# Reading a nanobody interface on a fimbrial protein

The surface this nanobody covers is a patch of strands and loops on a fimbrial protein from Morganellaceae, rich in asparagine, threonine and glutamine. The structures and binding effects described here come from computation, and only experiments could confirm them.

Target sequence, possibly a single domain of the protein: NIDIPITLSCAAGTNIKVNVTSDAIDNASTGKLSLTGPNKATGIAVQLLNNTSNPITLNTQWTQQDNVPEGDYIFGWKARYIKTSNTVTPGTANTTATVNIRYE

Starting nanobody: EVQLVESGGGLVQAGGSLRLSCAASGSISSILLMGWYRQAPGKQRVVVASIGSDGTTYYSNSVKGRFTISRDNAKNTVYLQMNSLKPEDTAVYYCWLYMEDDDEYWGQGTQVTVSS

Folding the sequences together gives this model.
Amino acid sequence: NIDIPITLSCAAGTNIKVNVTSDAIDNASTGKLSLTGPNKATGIAVQLLNNTSNPITLNTQWTQQDNVPEGDYIFGWKARYIKTSNTVTPGTANTTATVNIRYE
Amino acid sequence: EVQLVESGGGLVQAGGSLRLSCAASGSISSILLMGWYRQAPGKQRVVVASIGSDGTTYYSNSVKGRFTISRDNAKNTVYLQMNSLKPEDTAVYYCWLYMEDDDEYWGQGTQVTVSS
Repeated sequence: NIDIPITLSCAAGTNIKVNVTSDAIDNASTGKLSLTGPNKATGIAVQLLNNTSNPITLNTQWTQQDNVPEGDYIFGWKARYIKTSNTVTPGTANTTATVNIRYE
Repeated sequence: EVQLVESGGGLVQAGGSLRLSCAASGSISSILLMGWYRQAPGKQRVVVASIGSDGTTYYSNSVKGRFTISRDNAKNTVYLQMNSLKPEDTAVYYCWLYMEDDDEYWGQGTQVTVSS
């Protein structure tokens, strides 16, 4: 697993809502992003995981944390490569996602 | 091997409610996500809602505010409370599990029919 370093500076009592979007989705329900680019690897996706190793569902808003304490808040998200087919071809492993954060 | 037992489907008038249940048994590793998909005639199977082992919920936009997903981790059971049902909710609803090892399992499906 590879850590995704996201840190926020929050006022006490903040509710953090998140929506992760991408144009390169392999499976939104299990947080899998497809690879992009002209010489990309095949048969592999990047899976986004939260701090409890649960997949992050793409293209939908959820509450990351209610009522956070004042100060720095670390998401603790991770990513891993995961096979999507029995046959994997070598190549680049680039992908993108947008993390949309709302404070309430 | 994992067995999924779905219940709670049926015929209901528009505006009504149904509650779906799905219990998992068998060779269960760590279940990360539990959820529901649905497939209307001639359409692709699409996600309705899911819930993580940490209690985090996800809903499709078409059901937000009307459906509520919950789970009982001790019983390996997921529930879908469906309120304010519309004819467009008519579909076969499939229970779905996603395991830590990337395995997923599907129920046989239960028919939900919403009449106008």

Residues are numbered sequentially along each chain, without an antibody numbering scheme. All substitutions are in the binder, and each trial is made from, and compared with, the best design so far.

## Trial 1. What does L33N+Y59L+Y98S do across the three CDRs?

Prediction: The combination greatly diminishes binding, and the starting design stays. Originally, binder L33 and Y98 both rest against target T30 and P55, Y98 hydrogen-bonds to target Q47, and the binder's Y59 backbone bonds to target T60. The variant has no reliable pose. Small polar residues may cover the proline poorly, but no single substitution can be blamed.

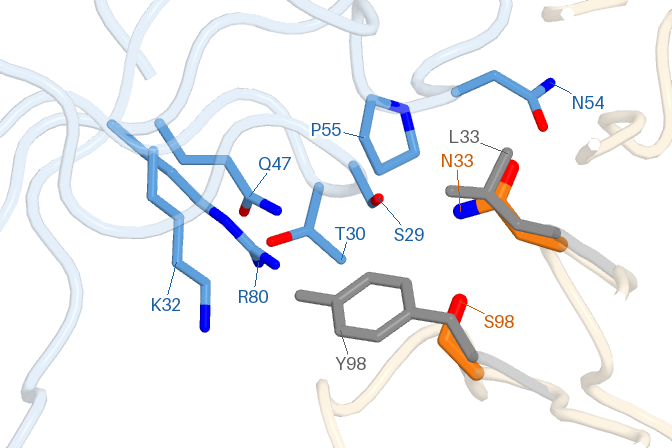
Y98S and L33N, laid onto the earlier pose near target T30, Q47 and P55, with old side chains gray, new ones orange and target residues blue. Each close-up shows one of several predicted models, with close polar atoms joined by dashes; a bond that most other predictions lack is treated as absent in the text.

## Trial 2. How does D54V fare in CDR2?

Prediction: The effect on binding is negative, so the aspartate stays. Binder D54 hydrogen-bonds to target N50 and T52. Valine still touches T52 but has no polar side-chain atoms, and losing both bonds is the likely cost.

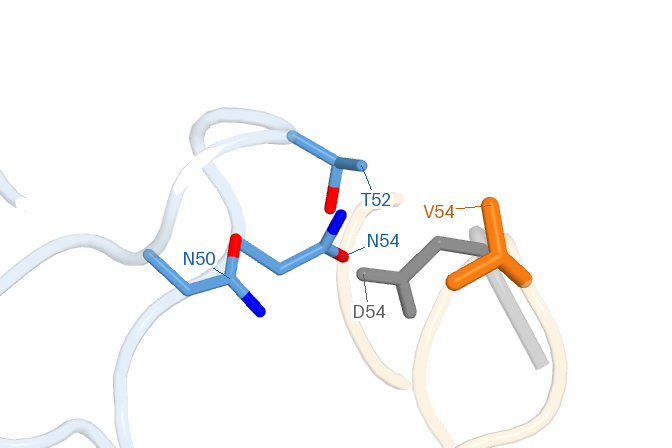
D54V beside target N50, T52 and N54.

## Trial 3. What follows from L32W in CDR1?

Prediction: Binding is essentially unchanged, and the substitution is not kept. Binder L32 lies against target P55, while tryptophan also reaches target L49 and R80. Covering more surface here brings no evident benefit.

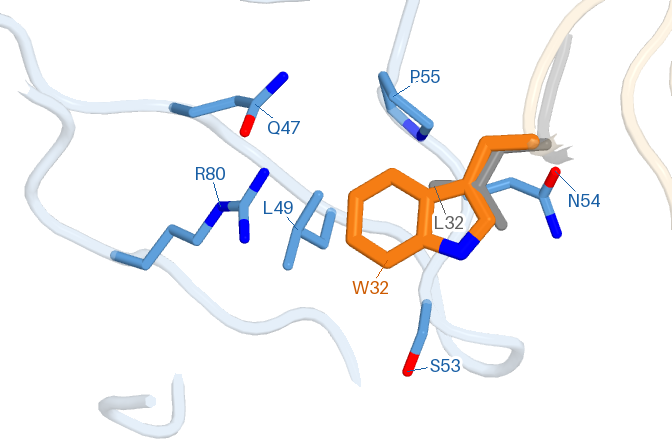
L32W with target L49, P55 and R80.

## Trial 4. What is the effect of T56R in CDR2?

Prediction: T56R boosts binding and becomes part of the best design so far. Threonine only packs against target W62. Arginine keeps that contact, lies along target Q64, and hydrogen-bonds to target N51 and the backbone of T63 and Q64. Its length and several donor groups probably suit polar partners that threonine cannot reach.

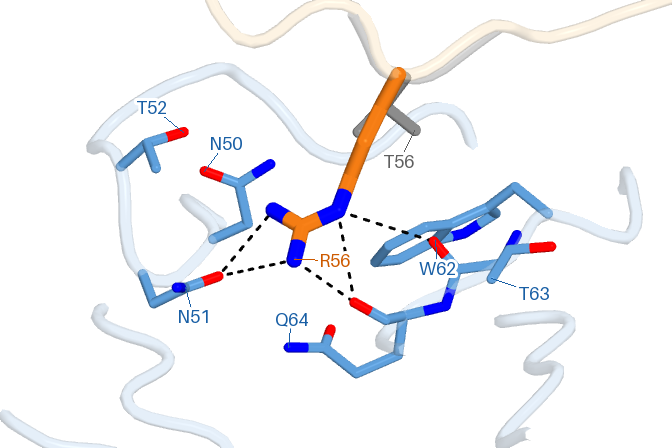
T56R among target N51, W62, T63 and Q64.

## Trial 5. How does L32V+T57S+Y59F play out in CDR1 and CDR2?

Prediction: The net effect is neutral, and none of the three is carried forward. Binder V32 still meets target P55. Binder position 57 loses its faint touch on target W62, position 59 loses its backbone bond to target T60, and binder Y58 slips off W62. These contacts may be dispensable, or the substitutions may offset one another.

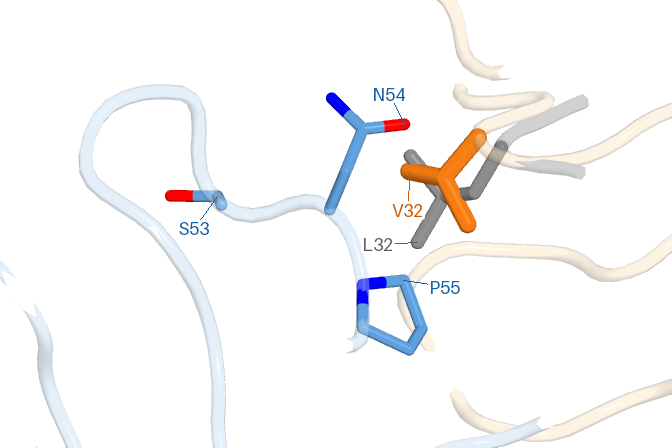
L32V near target S53, N54 and P55.

## Trial 6. What does D54S do in CDR2?

Prediction: Binding is sharply diminished, and D54 remains. With serine replacing the aspartate that bonds to target N50 and T52, no dependable pose emerges. Polarity alone seems insufficient, perhaps because serine lacks the carboxylate's reach and paired acceptors. The contacts do not explain why it fares worse than valine.

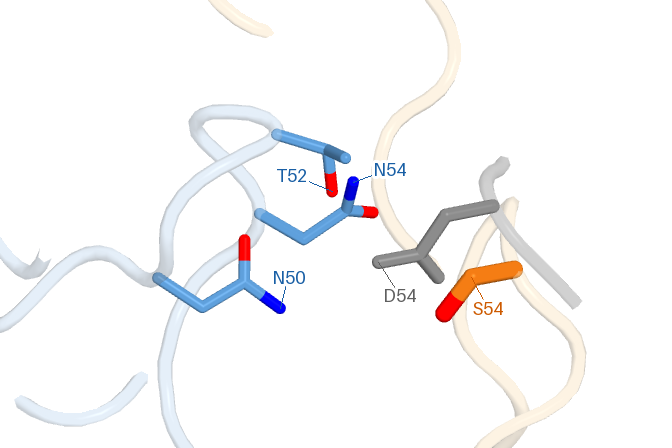
D54S with target N50, T52 and N54.

## Trial 7. How does D102S fare in CDR3?

Prediction: The effect is negative, and the substitution is dropped. Binder D102 forms a salt bridge with target K32 and sits against target I82. Serine trades both for a hydrogen bond to target R80, apparently a poor exchange for a charge pair.

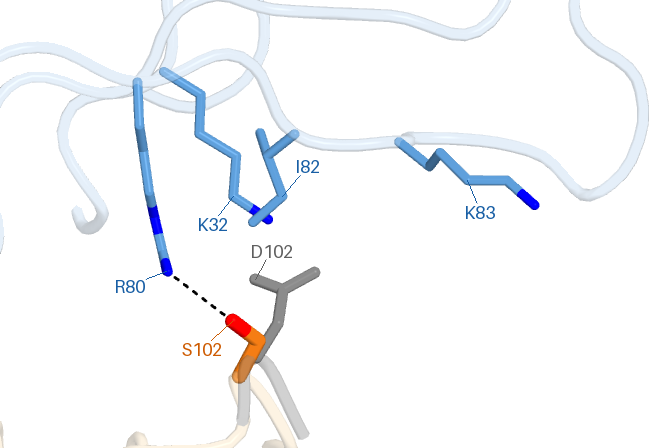
D102S near target K32, R80 and I82.

## Trial 8. What happens with D102I at the same position?

Prediction: Isoleucine strongly diminishes binding and is set aside. It preserves the contact with target I82 but cannot pair with target K32. A hydrocarbon side chain probably makes an unsuitable neighbor for the lysine's charge.

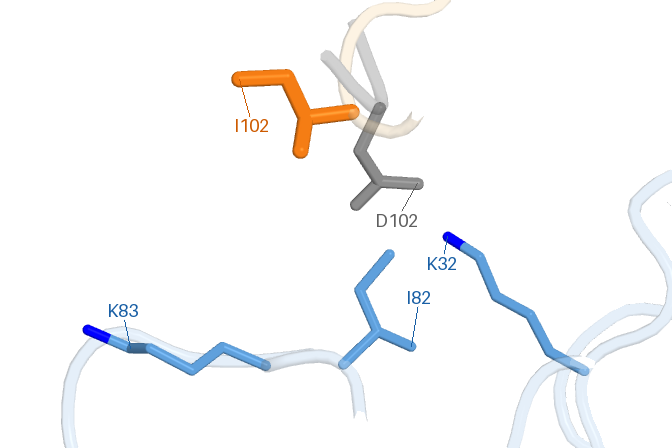
D102I beside target K32, I82 and K83.

## Trial 9. What comes of G52M in CDR2?

Prediction: G52M has a negative effect, so glycine stays. Binder G52 only grazes target N54. Methionine packs against it, but binder D54 loses its bond to target N50, and binder Y58 loses contact with target T57 and W62. The added bulk likely pushes neighboring residues out of place.

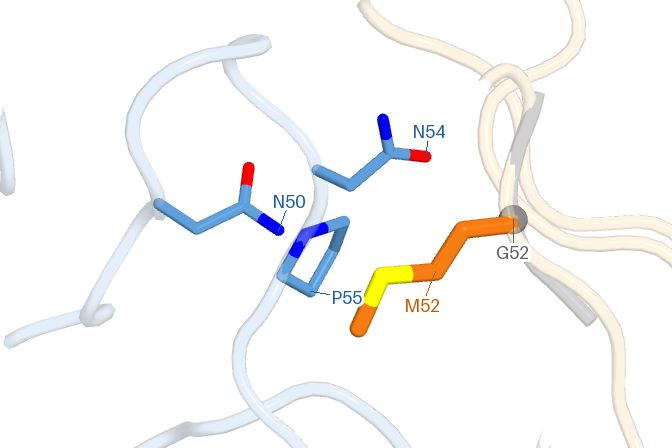
G52M near target N50, N54 and P55.

## Trial 10. What does L33I+R56A+Y58F do in CDR1 and CDR2?

Prediction: Binding falls steeply, and the set is discarded. Beforehand, binder L33 touches target P55, binder R56 makes its hydrogen bonds, and binder Y58 covers target T57, T60 and W62. Afterward, the pose is too uncertain to read. Removing arginine is a plausible cause given trial 4, although this trial does not isolate it.

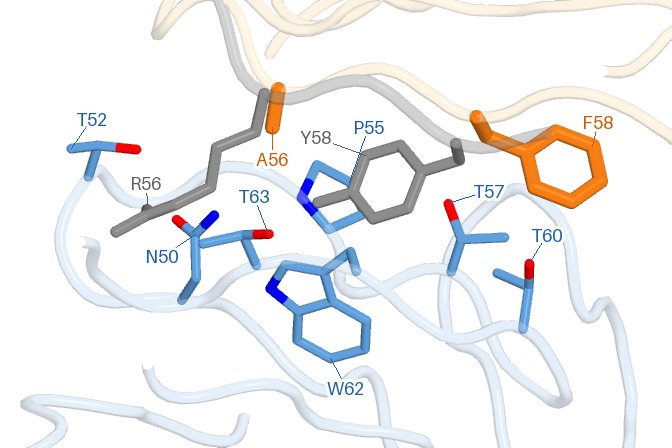
Y58F and R56A near target T57, T60, W62 and T63.

## Trial 11. How does D102T fare in CDR3?

Prediction: Threonine diminishes binding, and D102 is retained. Contact with target I82 survives, but the salt bridge to target K32 does not. Serine, isoleucine and threonine all lack the negative charge, which points to that charge as the useful feature.

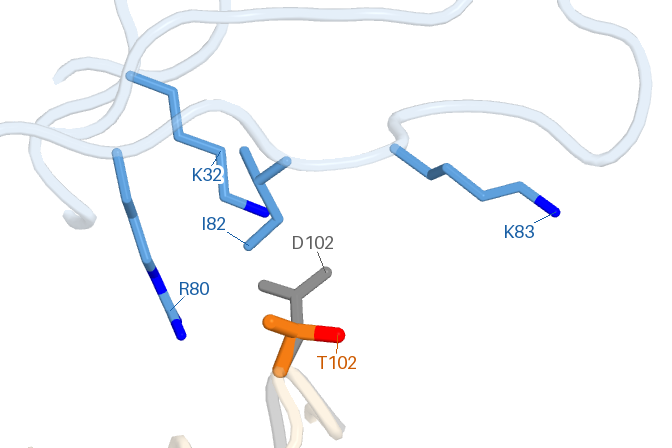
D102T with target K32, R80 and I82.

## Trial 12. What does Y59L do alone in CDR2?

Prediction: It makes no appreciable difference, so Y59 stays. Both residues hydrogen-bond to target T60 through their backbone, which presumably leaves the side chain free to vary. This suggests that the other substitutions matter more in trial 1.

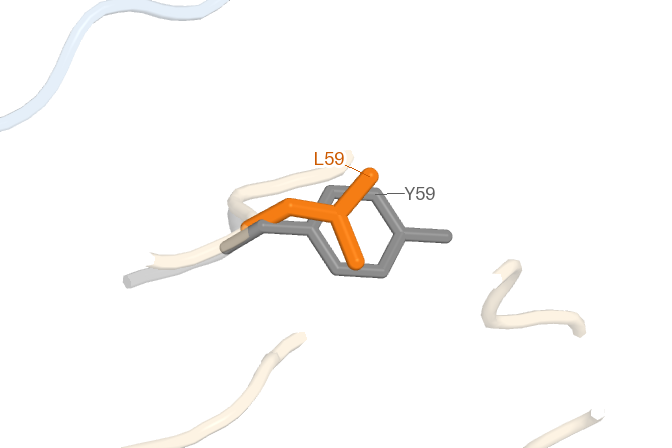
Y59L, with no target residue close enough to be drawn.

## Trial 13. What follows from L32I+S53D+E100D across the three CDRs?

Prediction: The effect is strongly negative, and none is kept. Binder I32 adds target N54 to the contact with P55. Binder S53 bonds to target N54 through both side chain and backbone, whereas D53 loses the backbone bond. Binder position 100 no longer brushes target R80, and Y59 loses its bond to target T60. The lost bonds may matter, but their shares cannot be separated.

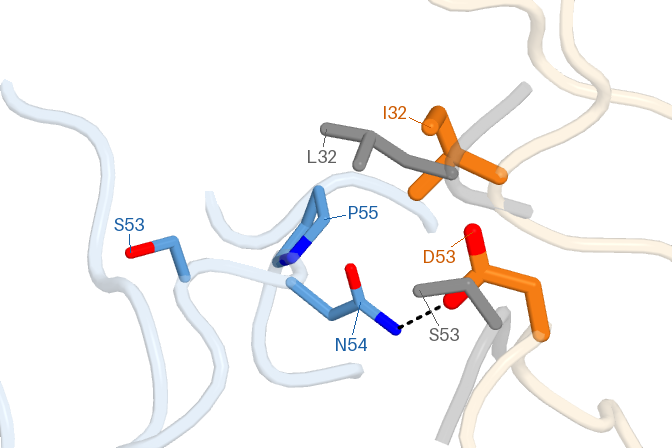
L32I and S53D beside target S53, N54 and P55.

## Trial 14. How does T57F+Y58S+W96H fare in CDR2 and CDR3?

Prediction: Together they boost binding, and all three are carried forward. Binder T57 scarcely meets target W62, whereas F57 packs on target T63 and pairs with it backbone to backbone. Binder S58 gives up tyrosine's contact with target T57, keeps T60 and W62, and adds a hydrogen bond to T60. Binder position 96 shifts from target T30 to S29.

Elsewhere, binder V47 reaches target T60, binder S50 reaches target W62, and binder Y37 exchanges its hydrogen bond to target S29 for packing. CDR2 may be settling closer to the strand, though the credit belongs to the set.

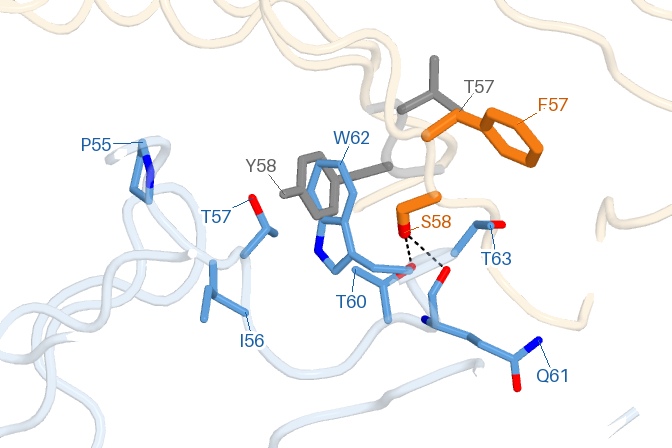
Y58S and T57F along target T60, W62 and T63.

## Trial 15. What does S50G+D54F+S58M do in CDR2?

Prediction: The trio greatly diminishes binding and goes no further. Binder S50 and S58 previously touch target W62, and binder D54 bonds to target N50 and T52. The variant yields no trustworthy pose. Losing D54 fits the earlier results, but the other substitutions may contribute.

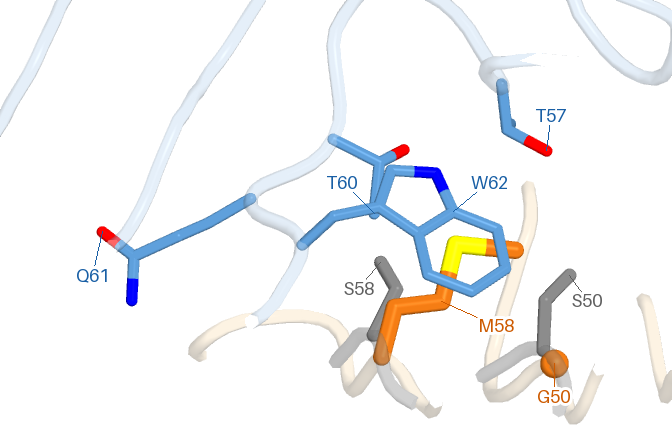
S58M and S50G near target T57, T60 and W62.

## Trial 16. What comes of F57V+Y59F+Y98F in CDR2 and CDR3?

Prediction: A large negative effect leaves the best design so far in place. Binder V57 only skims the strand, losing the packing and backbone pairing with target T63. The backbone bond of binder position 59 moves from target T60 to Q61. Binder F98 still covers target T30 and P55 but lacks the hydroxyl that bonds to Q47, and binder E104 leaves target T30. Any of these losses could contribute.

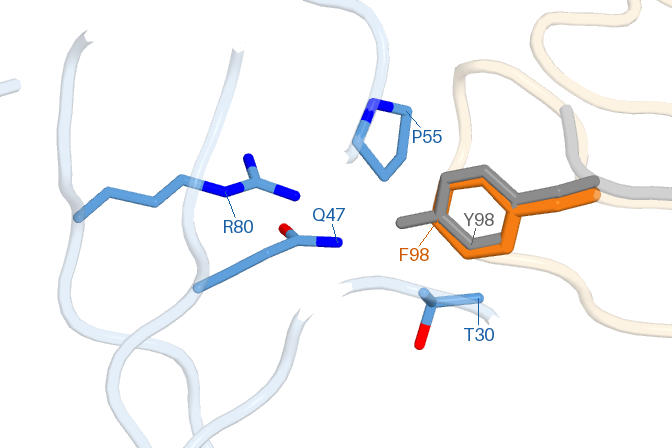
Y98F with target T30, Q47 and P55.

## Trial 17. What is the effect of S58G in CDR2?

Prediction: Glycine boosts binding and is kept. Serine's hydrogen bond to target T60 and packing on T60 and W62 give way to light contact with T60, Q61 and W62. Binder Y59 also loses its bond to T60. The contacts do not explain the gain, although glycine might let the backbone fit the strand more easily.

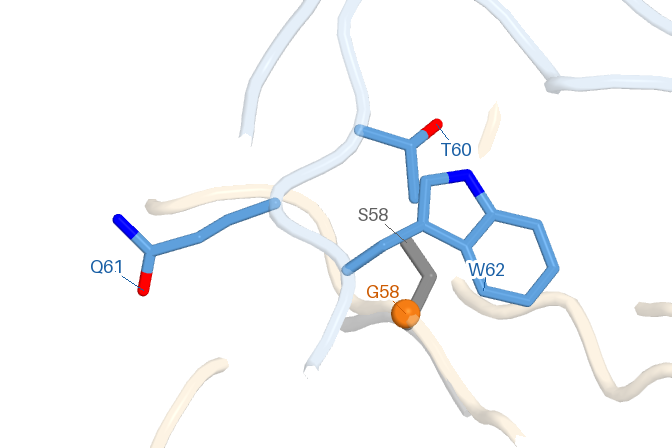
S58G beside target T60, Q61 and W62.

## Trial 18. How does S50N fare in CDR2?

Prediction: The effect is negative, and serine stays. Asparagine keeps serine's contact with target W62 and adds packing and a hydrogen bond with target T57. These additions do not account for the decline, which might reflect crowding.

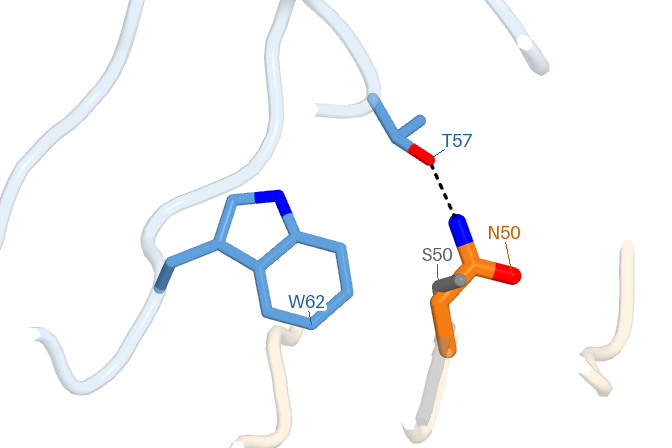
S50N near target T57 and W62.

## What this target wants from a binder

The best design overall comes from trial 17. It carries T56R+T57F+Y58G+W96H and is predicted to bind far better than the start, with a confidently modelled interface.

Final nanobody: EVQLVESGGGLVQAGGSLRLSCAASGSISSILLMGWYRQAPGKQRVVVASIGSDGRFGYSNSVKGRFTISRDNAKNTVYLQMNSLKPEDTAVYYCHLYMEDDDEYWGQGTQVTVSS

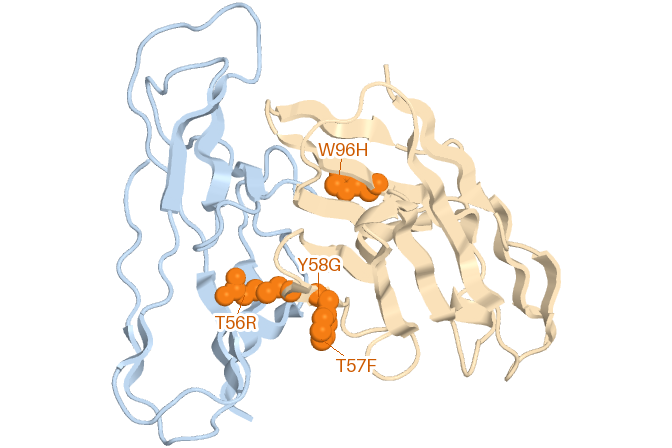
The final complex, with the target pale blue, the binder pale orange and side chains that differ from the start as orange spheres.

The predictions most clearly favor three binder side chains: aspartate at 54 for target N50 and T52, arginine at 56 for target N51, W62 and Q64, and aspartate at 102 for target K32.

Along the target strand, they favor glycine over serine at binder position 58. In the final model, its neighbors F57 and Y59 pair backbone to backbone with target T63 and Q61. Binder positions 50 and 52 do better with their small serine and glycine than with the larger residues tried.

Binder L33 and Y98 cover target P55, with Y98 also bonding to Q47, while binder S53 bonds to target N54 and binder H96 rests on target S29. These are reasonable to retain, but they and F57 are tested only in combinations. Binder positions 32 and 59 tolerate the hydrophobic alternatives tried singly.

The predictions argue against replacing either aspartate with a neutral residue, adding bulk at binder positions 50 or 52, or assuming that extra contacts mean tighter binding.